Reading a Binder Interface One Change at a Time: A Minibinder Against a GCN5-Related N-Acetyltransferase

The target is a GCN5-related N-acetyltransferase from the Bacteroidota/Chlorobiota group.

Target sequence: MNLLNDNFRAEKLEKTDLSKLIGWAADEKTLIQWCGPVFNFPLTIEQLEKYFENTTGNEPSRIIFKSLNNENVMTGMCELGAVDRKFKTASICRVFVDPKFRGQGIADKLLCHVINYAFNELHLRRLELNVYSYNSAAIKSYERLGFIREGMKRKVTQYKDEFWDGYMYGLLKDEWKG

Starting binder sequence: SRRDRDRFALTAAEEEEFRRLMSARDRDSLDDLFDMFQRFRRRSARAQAAGNRDALRTIQDRLLEIEDYLGLLFAFVV

Structure prediction before any mutation:
Amino acid sequence: MNLLNDNFRAEKLEKTDLSKLIGWAADEKTLIQWCGPVFNFPLTIEQLEKYFENTTGNEPSRIIFKSLNNENVMTGMCELGAVDRKFKTASICRVFVDPKFRGQGIADKLLCHVINYAFNELHLRRLELNVYSYNSAAIKSYERLGFIREGMKRKVTQYKDEFWDGYMYGLLKDEWKG
Amino acid sequence: SRRDRDRFALTAAEEEEFRRLMSARDRDSLDDLFDMFQRFRRRSARAQAAGNRDALRTIQDRLLEIEDYLGLLFAFVV
Repeated sequence: MNLLNDNFRAEKLEKTDLSKLIGWAADEKTLIQWCGPVFNFPLTIEQLEKYFENTTGNEPSRIIFKSLNNENVMTGMCELGAVDRKFKTASICRVFVDPKFRGQGIADKLLCHVINYAFNELHLRRLELNVYSYNSAAIKSYERLGFIREGMKRKVTQYKDEFWDGYMYGLLKDEWKG
Repeated sequence: SRRDRDRFALTAAEEEEFRRLMSARDRDSLDDLFDMFQRFRRRSARAQAAGNRDALRTIQDRLLEIEDYLGLLFAFVV
């Protein structure tokens, strides 16, 4: 149980928050790194409309959380995507912390919130994520949270003349300590 | 223009191939689906550059489905 006054709150993303995502995607490399290759630079509300629709309804396939500080500024986001209620799995993806608020442990708090939601509210059995091999800080964070490396997708993403490898990670409910 | 609109739209044959690959559940279909993902990604970029909103929306919807199916979702933390 975390204290309510630790300058952190997590809530589900609302349609009115989408303009913030456009501001965060300030260049093409950041957009691909954070959101993946589905969206095109410049990011637009039109591109986000269908993506957001997948978060609505009774049993959505995407559940997106935002982090807020005590001044109600949106500081980050994390998606629980590809939610499969039959096989009880989902993916952690599109994790971002606003550059103005980095170095304050926000990503760790938001990831913990989303993992707890996935295991305790949705009763999932397994979470997955992919992380680019160059992102050593993120890898360290996921491994600290208990994620275990399961493989690598070589040259899975191309940006201009760069090819990025992605490590595959998994976390089982029985491995999660809260 | 109408020519730009038709040029980037998914054809009925492409939609049919997409549905077949998503349902096949074998190793060859997964490779073909990844190739389709890359082709549709490039087409979506051209559709956006041309201002073809309908093609862009449709192609990106298919890309989101393939992304979920192939497990191509990436986490990014700074």

Every structure here is a computed model, and every effect on binding is an estimate drawn from such models; none has been tested by experiment.

1. The first variant is L73F, in the binder's C-terminal loop. Once L73F is introduced, the binder is predicted to become a weaker binder. Leu73 packs against the target's Ser91 and Cys93, and its backbone hydrogen-bonds to the target's Asn130. Phe73 keeps only a slight contact with Asn130. Nearby, Ala75 no longer packs on the target's Ile92, and Val77 loses its contact with Tyr142 and its backbone hydrogen bond to Asn135. The larger ring probably fits poorly here and disturbs its neighbors. The starting design remains the running best.

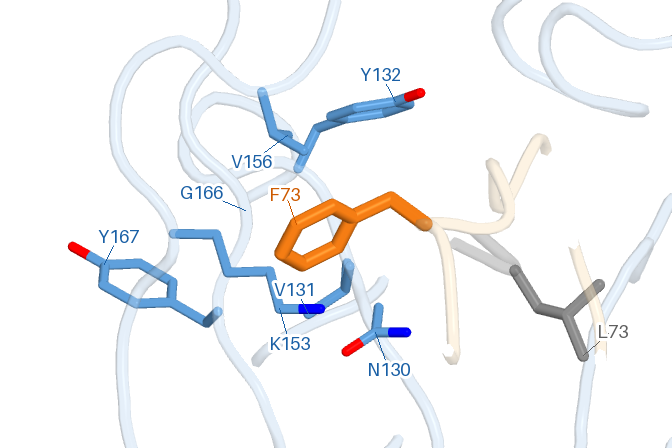
L73F, with the old side chain in gray, the new one in orange and the target's residues, including Asn130, Tyr132 and Val156, in blue; the old binder is laid onto the new pose. Here and below, any dashes link polar atoms that lie close in one sampled model; a bond that most other predictions lack is treated as absent in the text.

2. The next variant, F76R, is also in the C-terminal loop. Its affinity for the target is estimated to be lower than that of the running best. Phe76 packs on the target's Gln33, Trp34 and Phe96. Arg76 still reaches Gln33 and Trp34, and its backbone gains a hydrogen bond to Asn135, but it loses Phe96 and comes close to the target's Arg102. Two positive charges repel, which likely accounts for part of the loss. Val77 also gives up its contacts with the target's Val95 and Tyr142. The running best is unchanged.

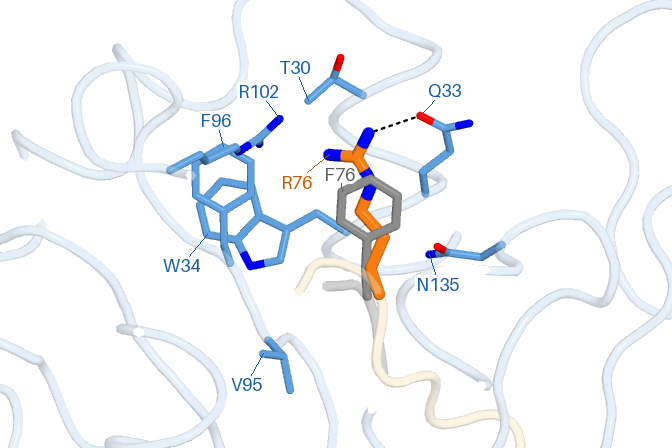
F76R, shown with the target's Gln33, Trp34, Phe96 and Arg102.

3. This variant combines R57Q + Q60L, both on helix 4, with V77G in the C-terminal loop. It should bind the target more tightly than the running best, according to the prediction. Arg57 makes a salt bridge with the target's Glu49; Gln57 instead hydrogen-bonds to the backbone of Glu46 and packs on Lys50. Gln60 trades its hydrogen bonds to Gln47 and the backbone of Val38 for the packing of Leu60 on Val38, Gln47 and Lys50. Val77 packs on the target's Val95, Ala138 and Tyr142, whereas Gly77 has only a backbone-to-backbone hydrogen bond with Val95. A nonpolar side chain at 60 plausibly suits Val38, but the three changes were made together and cannot be credited separately. All three are carried forward in the new running best.

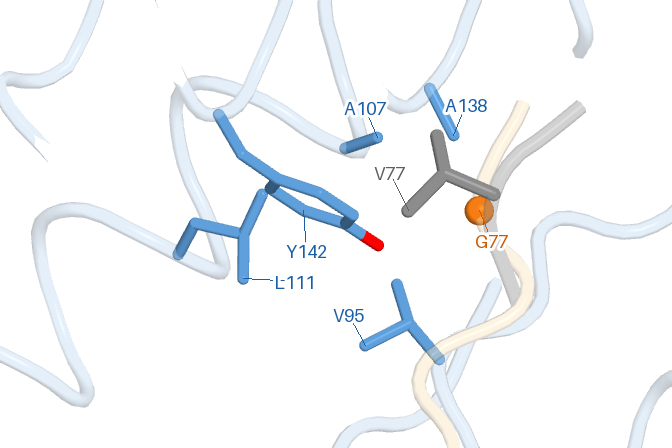
V77G, shown with the target's Val95, Ala107, Ala138 and Tyr142.

4. Here A45S + Q48D, on helix 3, are joined by V78G at the end of the C-terminal loop. Once they are introduced, the binder is predicted to become a much weaker binder. In the running best, Ala45 only grazes the target's Asn40, Gln48 hydrogen-bonds to Asn40, Gln47 and the backbone of Pro42, and Val78 packs on Ala137. The model cannot place the variant on the site with confidence, so its new contacts cannot be read. Asp48 is shorter than glutamine and charged, and may not replace those hydrogen bonds, but the blame cannot be divided among the three. The running best stays.

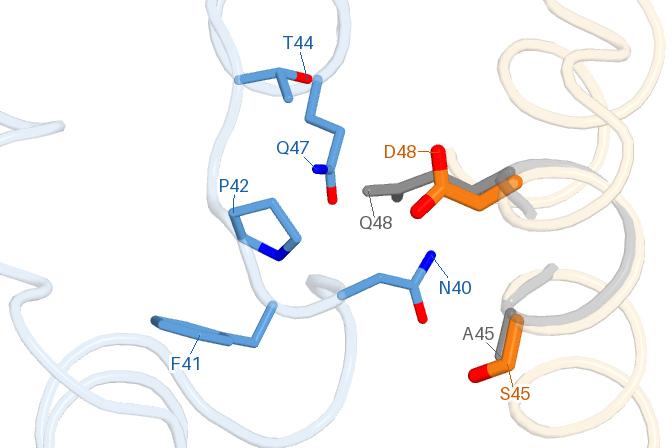
Q48D and A45S, with the variant laid onto the earlier design's pose near the target's Asn40, Pro42 and Gln47.

5. The changes are S44K on helix 3, L64Y on helix 4 and L72R in the C-terminal loop. The variant's affinity for the target is estimated to be far lower than that of the running best. Ser44 hydrogen-bonds to the target's Asn40, Leu64 packs on Val38 and Tyr51, and Leu72 makes only a faint contact with Val156. No reliable placement emerges for the variant, so what the new side chains do is unknown. Two added positive charges and a bulkier residue at 64 may all contribute. The running best is kept.

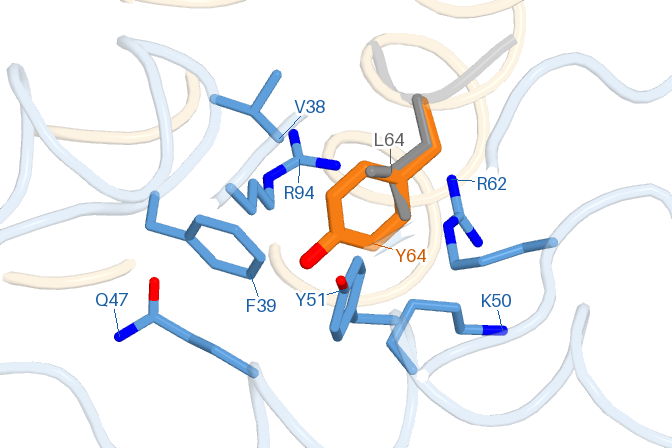
L64Y, with the variant laid onto the earlier design's pose near the target's Val38, Lys50 and Tyr51.

6. This variant carries F37W on helix 3, L64R on helix 4 and F74D in the C-terminal loop. It should bind the target far less tightly than the running best, the models suggest. Phe37 packs on the target's Pro37 and Val38, and Leu64 on Val38 and Tyr51. Phe74 covers Asn130, Val131, Tyr132 and Val156, and its backbone pairs with that of Arg94. The modeled position of the variant is too uncertain to interpret. Replacing a large aromatic with a charged aspartate at 74 probably sacrifices much nonpolar contact, though the other two changes could also matter. The running best does not change.

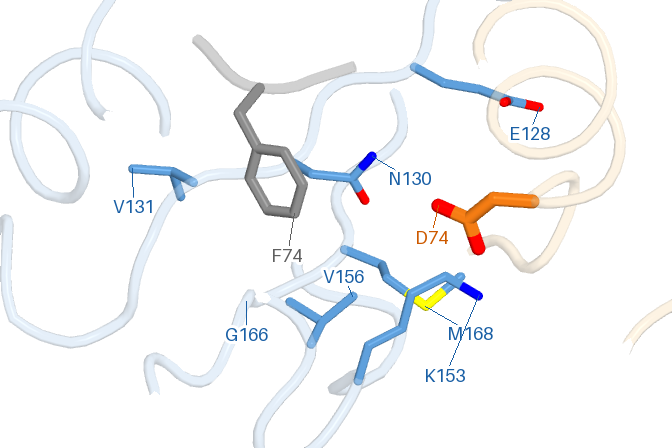
F74D, with the variant laid onto the earlier design's pose near the target's Asn130, Val131 and Val156.

7. Three helix 4 positions change in R53E + Q57M + E67A. Once these are introduced, the binder is predicted to become a much weaker binder. Arg53 packs on and forms a salt bridge with the target's Glu46, Gln57 hydrogen-bonds to the backbone of Glu46 and packs on Lys50, and Glu67 packs on Val38 while forming a salt bridge with Arg94. The variant has no trustworthy pose from which to read replacements. Charge offers a likely reason: Glu53 would face a like-charged Glu46, and Ala67 cannot pair with Arg94. Their separate effects remain unknown, and the running best stands.

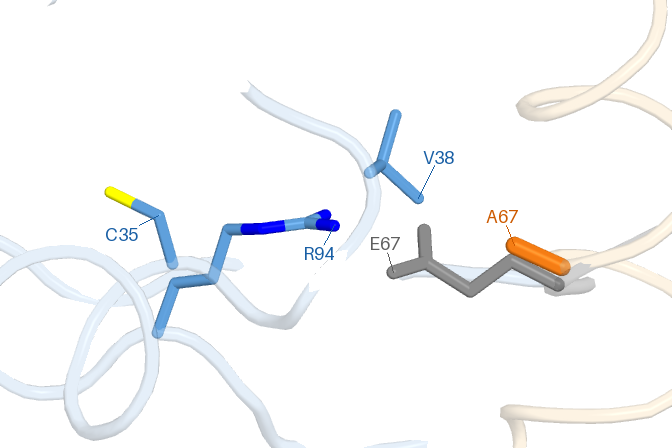
E67A, with the variant laid onto the earlier design's pose near the target's Cys35, Val38 and Arg94.

8. E67D is a single change on helix 4. The variant's affinity for the target is estimated to be lower than that of the running best. Asp67 retains both roles of Glu67, packing on the target's Val38 and forming a salt bridge with Arg94. Elsewhere, Arg53 gains a salt bridge with Glu49, while Leu63 loses Val38 and Leu73 loses Ser91. Aspartate is one carbon shorter than glutamate, which may make the same contacts harder to hold, but the contacts at 67 do not themselves explain the result. Glu67 stays in the running best.

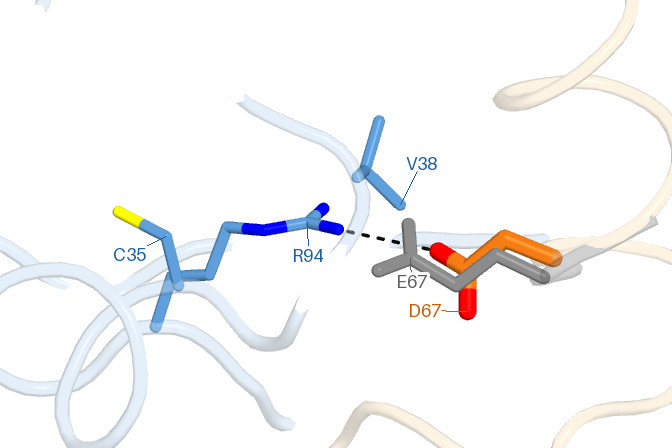
E67D, shown with the target's Cys35, Val38 and Arg94.

9. L73G returns to the C-terminal loop. The variant should bind the target more tightly than the running best, by the computed estimate. Leu73 packs on the target's Ser91 and Cys93; Gly73 gives up that packing but keeps the backbone hydrogen bond to Asn130. Phe74 now also packs on Gly166, and the backbone of Ser44 hydrogen-bonds to Asn40. One less welcome arrival is the binder's Asp68 close to the target's Glu79, both negative. The absence of a side chain may let neighboring residues settle better. L73G joins the running best.

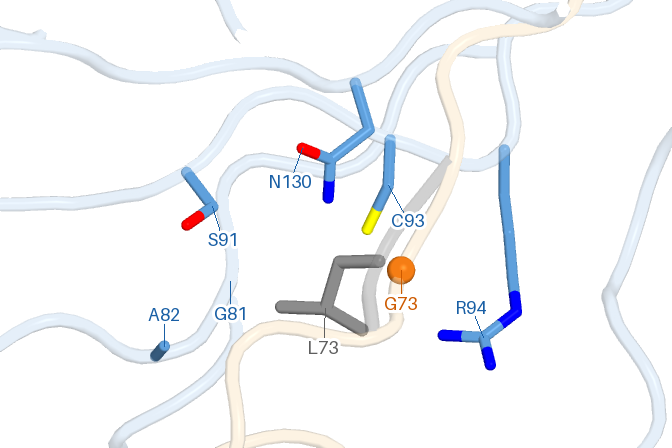
L73G, shown with the target's Ser91, Cys93, Arg94 and Asn130.

10. This variant combines A45I on helix 3, L60I on helix 4 and F76I in the C-terminal loop. Once they are introduced, the binder is predicted to become neither a tighter nor a weaker binder. Ile45, like Ala45, hardly meets the target's Asn40. Leu60 packs on Val38, Phe39, Gln47 and Lys50; Ile60 keeps only Phe39 and Gln47. Ile76 retains Gln33 and Trp34 but loses Phe96 and the backbone hydrogen bond to Asn135. All three replacements remain nonpolar, which may be why the combined effect is small, although individual effects could cancel. None is carried forward.

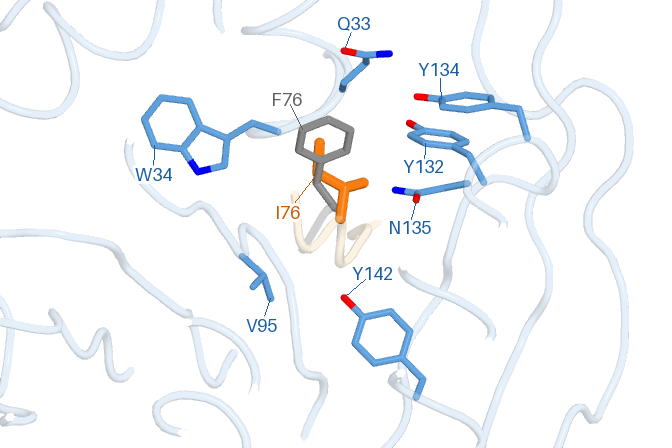
F76I, shown with the target's Gln33, Trp34, Tyr132 and Asn135.

11. Three helix 4 changes come together in L56F + L60R + D61H. The variant's affinity for the target is estimated to be far lower than that of the running best. Phe56 adds Glu46 to the Gln47 contact made by Leu56. Arg60 hydrogen-bonds to Gln47 and the backbone of Val38, and packs on Phe39, Gln47 and Lys50. His61 has only slight contact with Lys50 and Asn54, where Asp61 packed on Lys50. On helix 3, Ser44 and Gln48 lose their hydrogen bonds to Asn40, and Gln48 also loses the one to the backbone of Pro42. Arg60 beside the positively charged Lys50 is a plausible cost, but the changes are not separated. The running best remains.

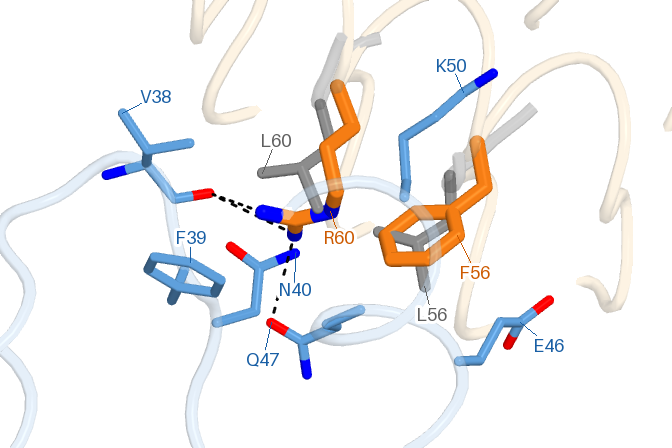
L60R and L56F, shown with the target's Val38, Glu46, Gln47 and Lys50.

12. R41Y on helix 3 is combined with F74Y + A75P in the C-terminal loop. This variant should bind the target less tightly than the running best, as modeled. Tyr41 packs on the target's Pro37 and Val38 and hydrogen-bonds to the backbone of Phe39, whereas Arg41 bonds to the backbone of Pro37. Tyr74 leaves Asn130, Val131, Val156 and Gly166 for Cys35, Gly36 and Pro37, keeping Tyr132 and its backbone link to Arg94. Pro75 packs on Ile92, Cys93, Leu129 and Asn130 but loses Ala75's backbone hydrogen bonds to Asn130 and Tyr142. Proline's limited capacity for backbone hydrogen bonding likely contributes, alongside unresolved effects of the other changes. The running best is retained.

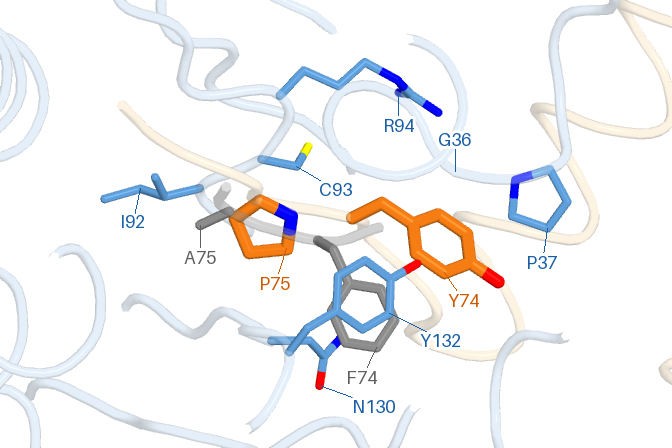
F74Y and A75P, shown with the target's Pro37, Ile92, Asn130 and Tyr132.

13. R53K is a single change on helix 4. Once it is introduced, the binder is predicted to become neither a tighter nor a weaker binder. Arg53 packs on the target's Glu46 and forms a salt bridge with Glu49; Lys53 packs on Glu46 and forms its salt bridge there instead. Both side chains are positive and both find a negative partner, which probably explains the similar estimate. Arg53 remains in the running best.

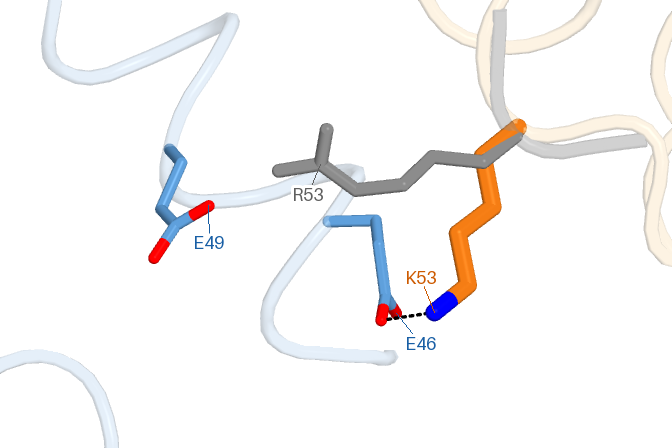
R53K, shown with the target's Glu46 and Glu49.

14. D61A on helix 4 is joined by F76S + V78L in the C-terminal loop. The variant's affinity for the target is estimated to be higher than that of the running best. Asp61 packs on the target's Lys50, which Ala61 hardly reaches. Phe76 gives up Trp34 and Phe96; Ser76 packs on Gln33 and Tyr132, hydrogen-bonds to the backbone of Tyr132, and uses its own backbone to bond to Gln33 and Asn135. Val78 packs on Arg102, while Leu78 packs on Val95, Ala107, Ala138 and Tyr142 and adds a backbone hydrogen bond to Asn135. Greater nonpolar contact at 78 may help, but no single change can claim the gain. All three enter the running best.

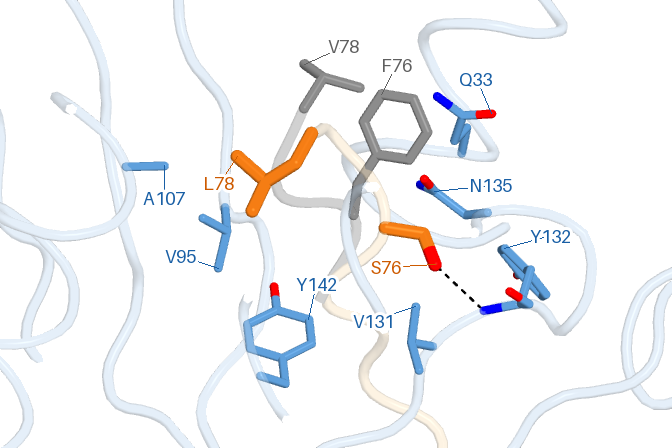
F76S and V78L, shown with the target's Gln33, Val95, Tyr132 and Tyr142.

15. The changes are A45G on helix 3, E67D on helix 4 and G77L in the C-terminal loop. The variant should bind the target less tightly than the running best, the estimate indicates. Gly45, like Ala45, barely meets the target's Asn40. Asp67 keeps the salt bridge with Arg94 but loses Val38. Leu77 gains packing on Thr30, Gln33, Trp34 and Phe96, keeps Gly77's backbone pairing with Val95 and adds one with Val97. Even so, Phe37 loses Val38, Arg41 loses the backbone of Gln158, and the backbone of Ser44 loses Asn40. The shorter acid at 67 may again be a cost, but its share is unresolved. The running best is unchanged.

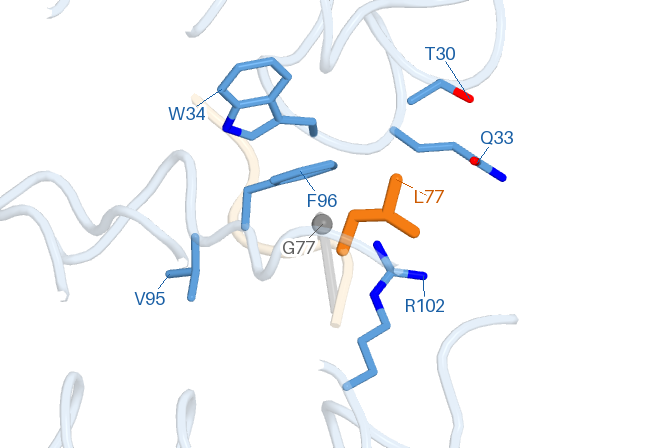
G77L, shown with the target's Gln33, Trp34, Val95 and Phe96.

16. A75E is a single change in the C-terminal loop. Once it is introduced, the binder is predicted to become a weaker binder. Ala75 packs on the target's Ile92, Val95 and Tyr142, with backbone hydrogen bonds to Asn130 and Tyr142. Glu75 keeps Val95, Tyr142 and the Asn130 pairing, and its side chain hydrogen-bonds to Tyr142, but it loses Ile92 and the backbone bond to Tyr142. Farther away, Phe34 loses Val156 and Arg41 loses the backbone of Gln158. A negative charge among partly nonpolar neighbors is probably unfavorable. Ala75 stays.

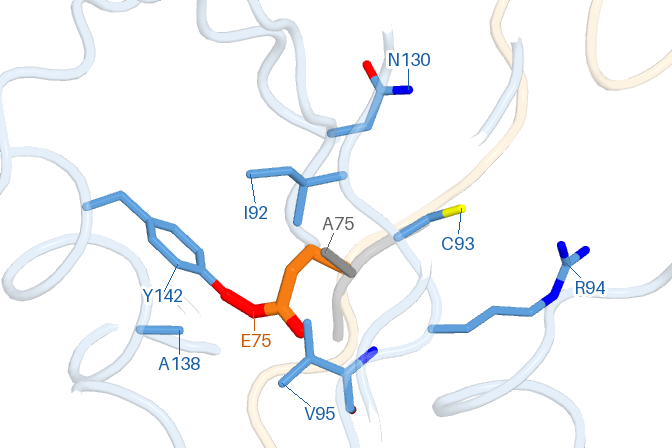
A75E, shown with the target's Ile92, Val95, Asn130 and Tyr142.

17. F37Y on helix 3 is combined with A75Q + L78H in the C-terminal loop. The variant's affinity for the target is estimated to be lower than that of the running best. Tyr37 keeps the target's Val38 but loses Pro37. Gln75 packs on Ile92, Cys93, Leu129 and Tyr142 and hydrogen-bonds to Tyr142 and the backbone of Ile92, yet loses Val95. His78 keeps all of Leu78's packing but not its backbone hydrogen bond to Asn135. Each change adds polarity where a nonpolar side chain had sat, a plausible shared reason, though their contributions are not separated. The running best stays as it was.

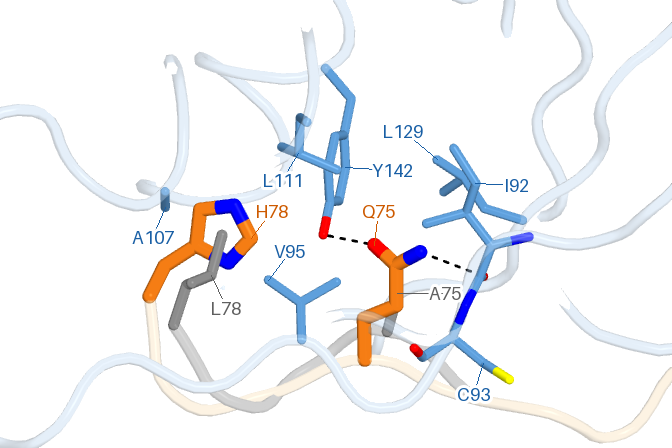
A75Q and L78H, shown with the target's Ile92, Val95, Ala107 and Tyr142.

The overall best is therefore the variant from paragraph 14, which carries R57Q + Q60L + D61A + L73G + F76S + V77G + V78L relative to the start. It is predicted to bind far more tightly than the starting design.

Best binder sequence: SRRDRDRFALTAAEEEEFRRLMSARDRDSLDDLFDMFQRFRRRSARAQAAGNRDALQTILARLLEIEDYLGLGFASGL

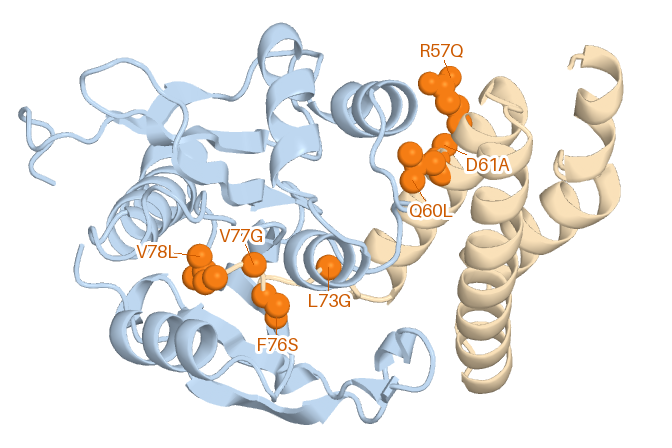
The whole complex, with the target in pale blue, the binder in pale orange and the side chains that differ from the start as orange spheres.

What this target wants from a binder, so far as the predictions show, is a closely fitted C-terminal loop supported by two helices. In the loop, position 73 gives the clearest lesson: glycine is favored over leucine, and phenylalanine is disfavored, each tested alone. Position 74 appears to want phenylalanine over the target's Asn130, Val131, Tyr132 and Val156; aspartate and tyrosine appear only in weaker combinations. Position 75 favors small, nonpolar alanine. Glutamate alone is predicted to weaken binding, and proline and glutamine occur in combinations that do the same.

At 76, avoid arginine near the target's Arg102. Serine belongs to a favorable combination, and isoleucine to a neutral one. Glycine at 77 and leucine at 78 also arrive in favorable combinations, so their individual value is less certain.

On helix 4, keep a positive side chain at 53 to meet Glu46 or Glu49; arginine and lysine look equivalent. Keep glutamate at 67 for Arg94 and Val38, since even aspartate is predicted to cost affinity. Position 60 seems to suit a nonpolar side chain beside Val38, Phe39 and Gln47, while arginine there appears in a much weaker combination. Leucine at 64 is a sensible default, untested in isolation.

On helix 3, Phe37 packs on Pro37 and Val38, while Ser44 and Gln48 supply hydrogen bonds around Asn40, Pro42 and Gln47. Replacements at these positions appear only in weaker combinations, so keeping the originals is the cautious choice. Overall, the predictions favor matching charge at the helix 4 edge, keeping nonpolar contacts where the loop is buried, and avoiding bulk at 73. More contacts alone do not guarantee a better estimate.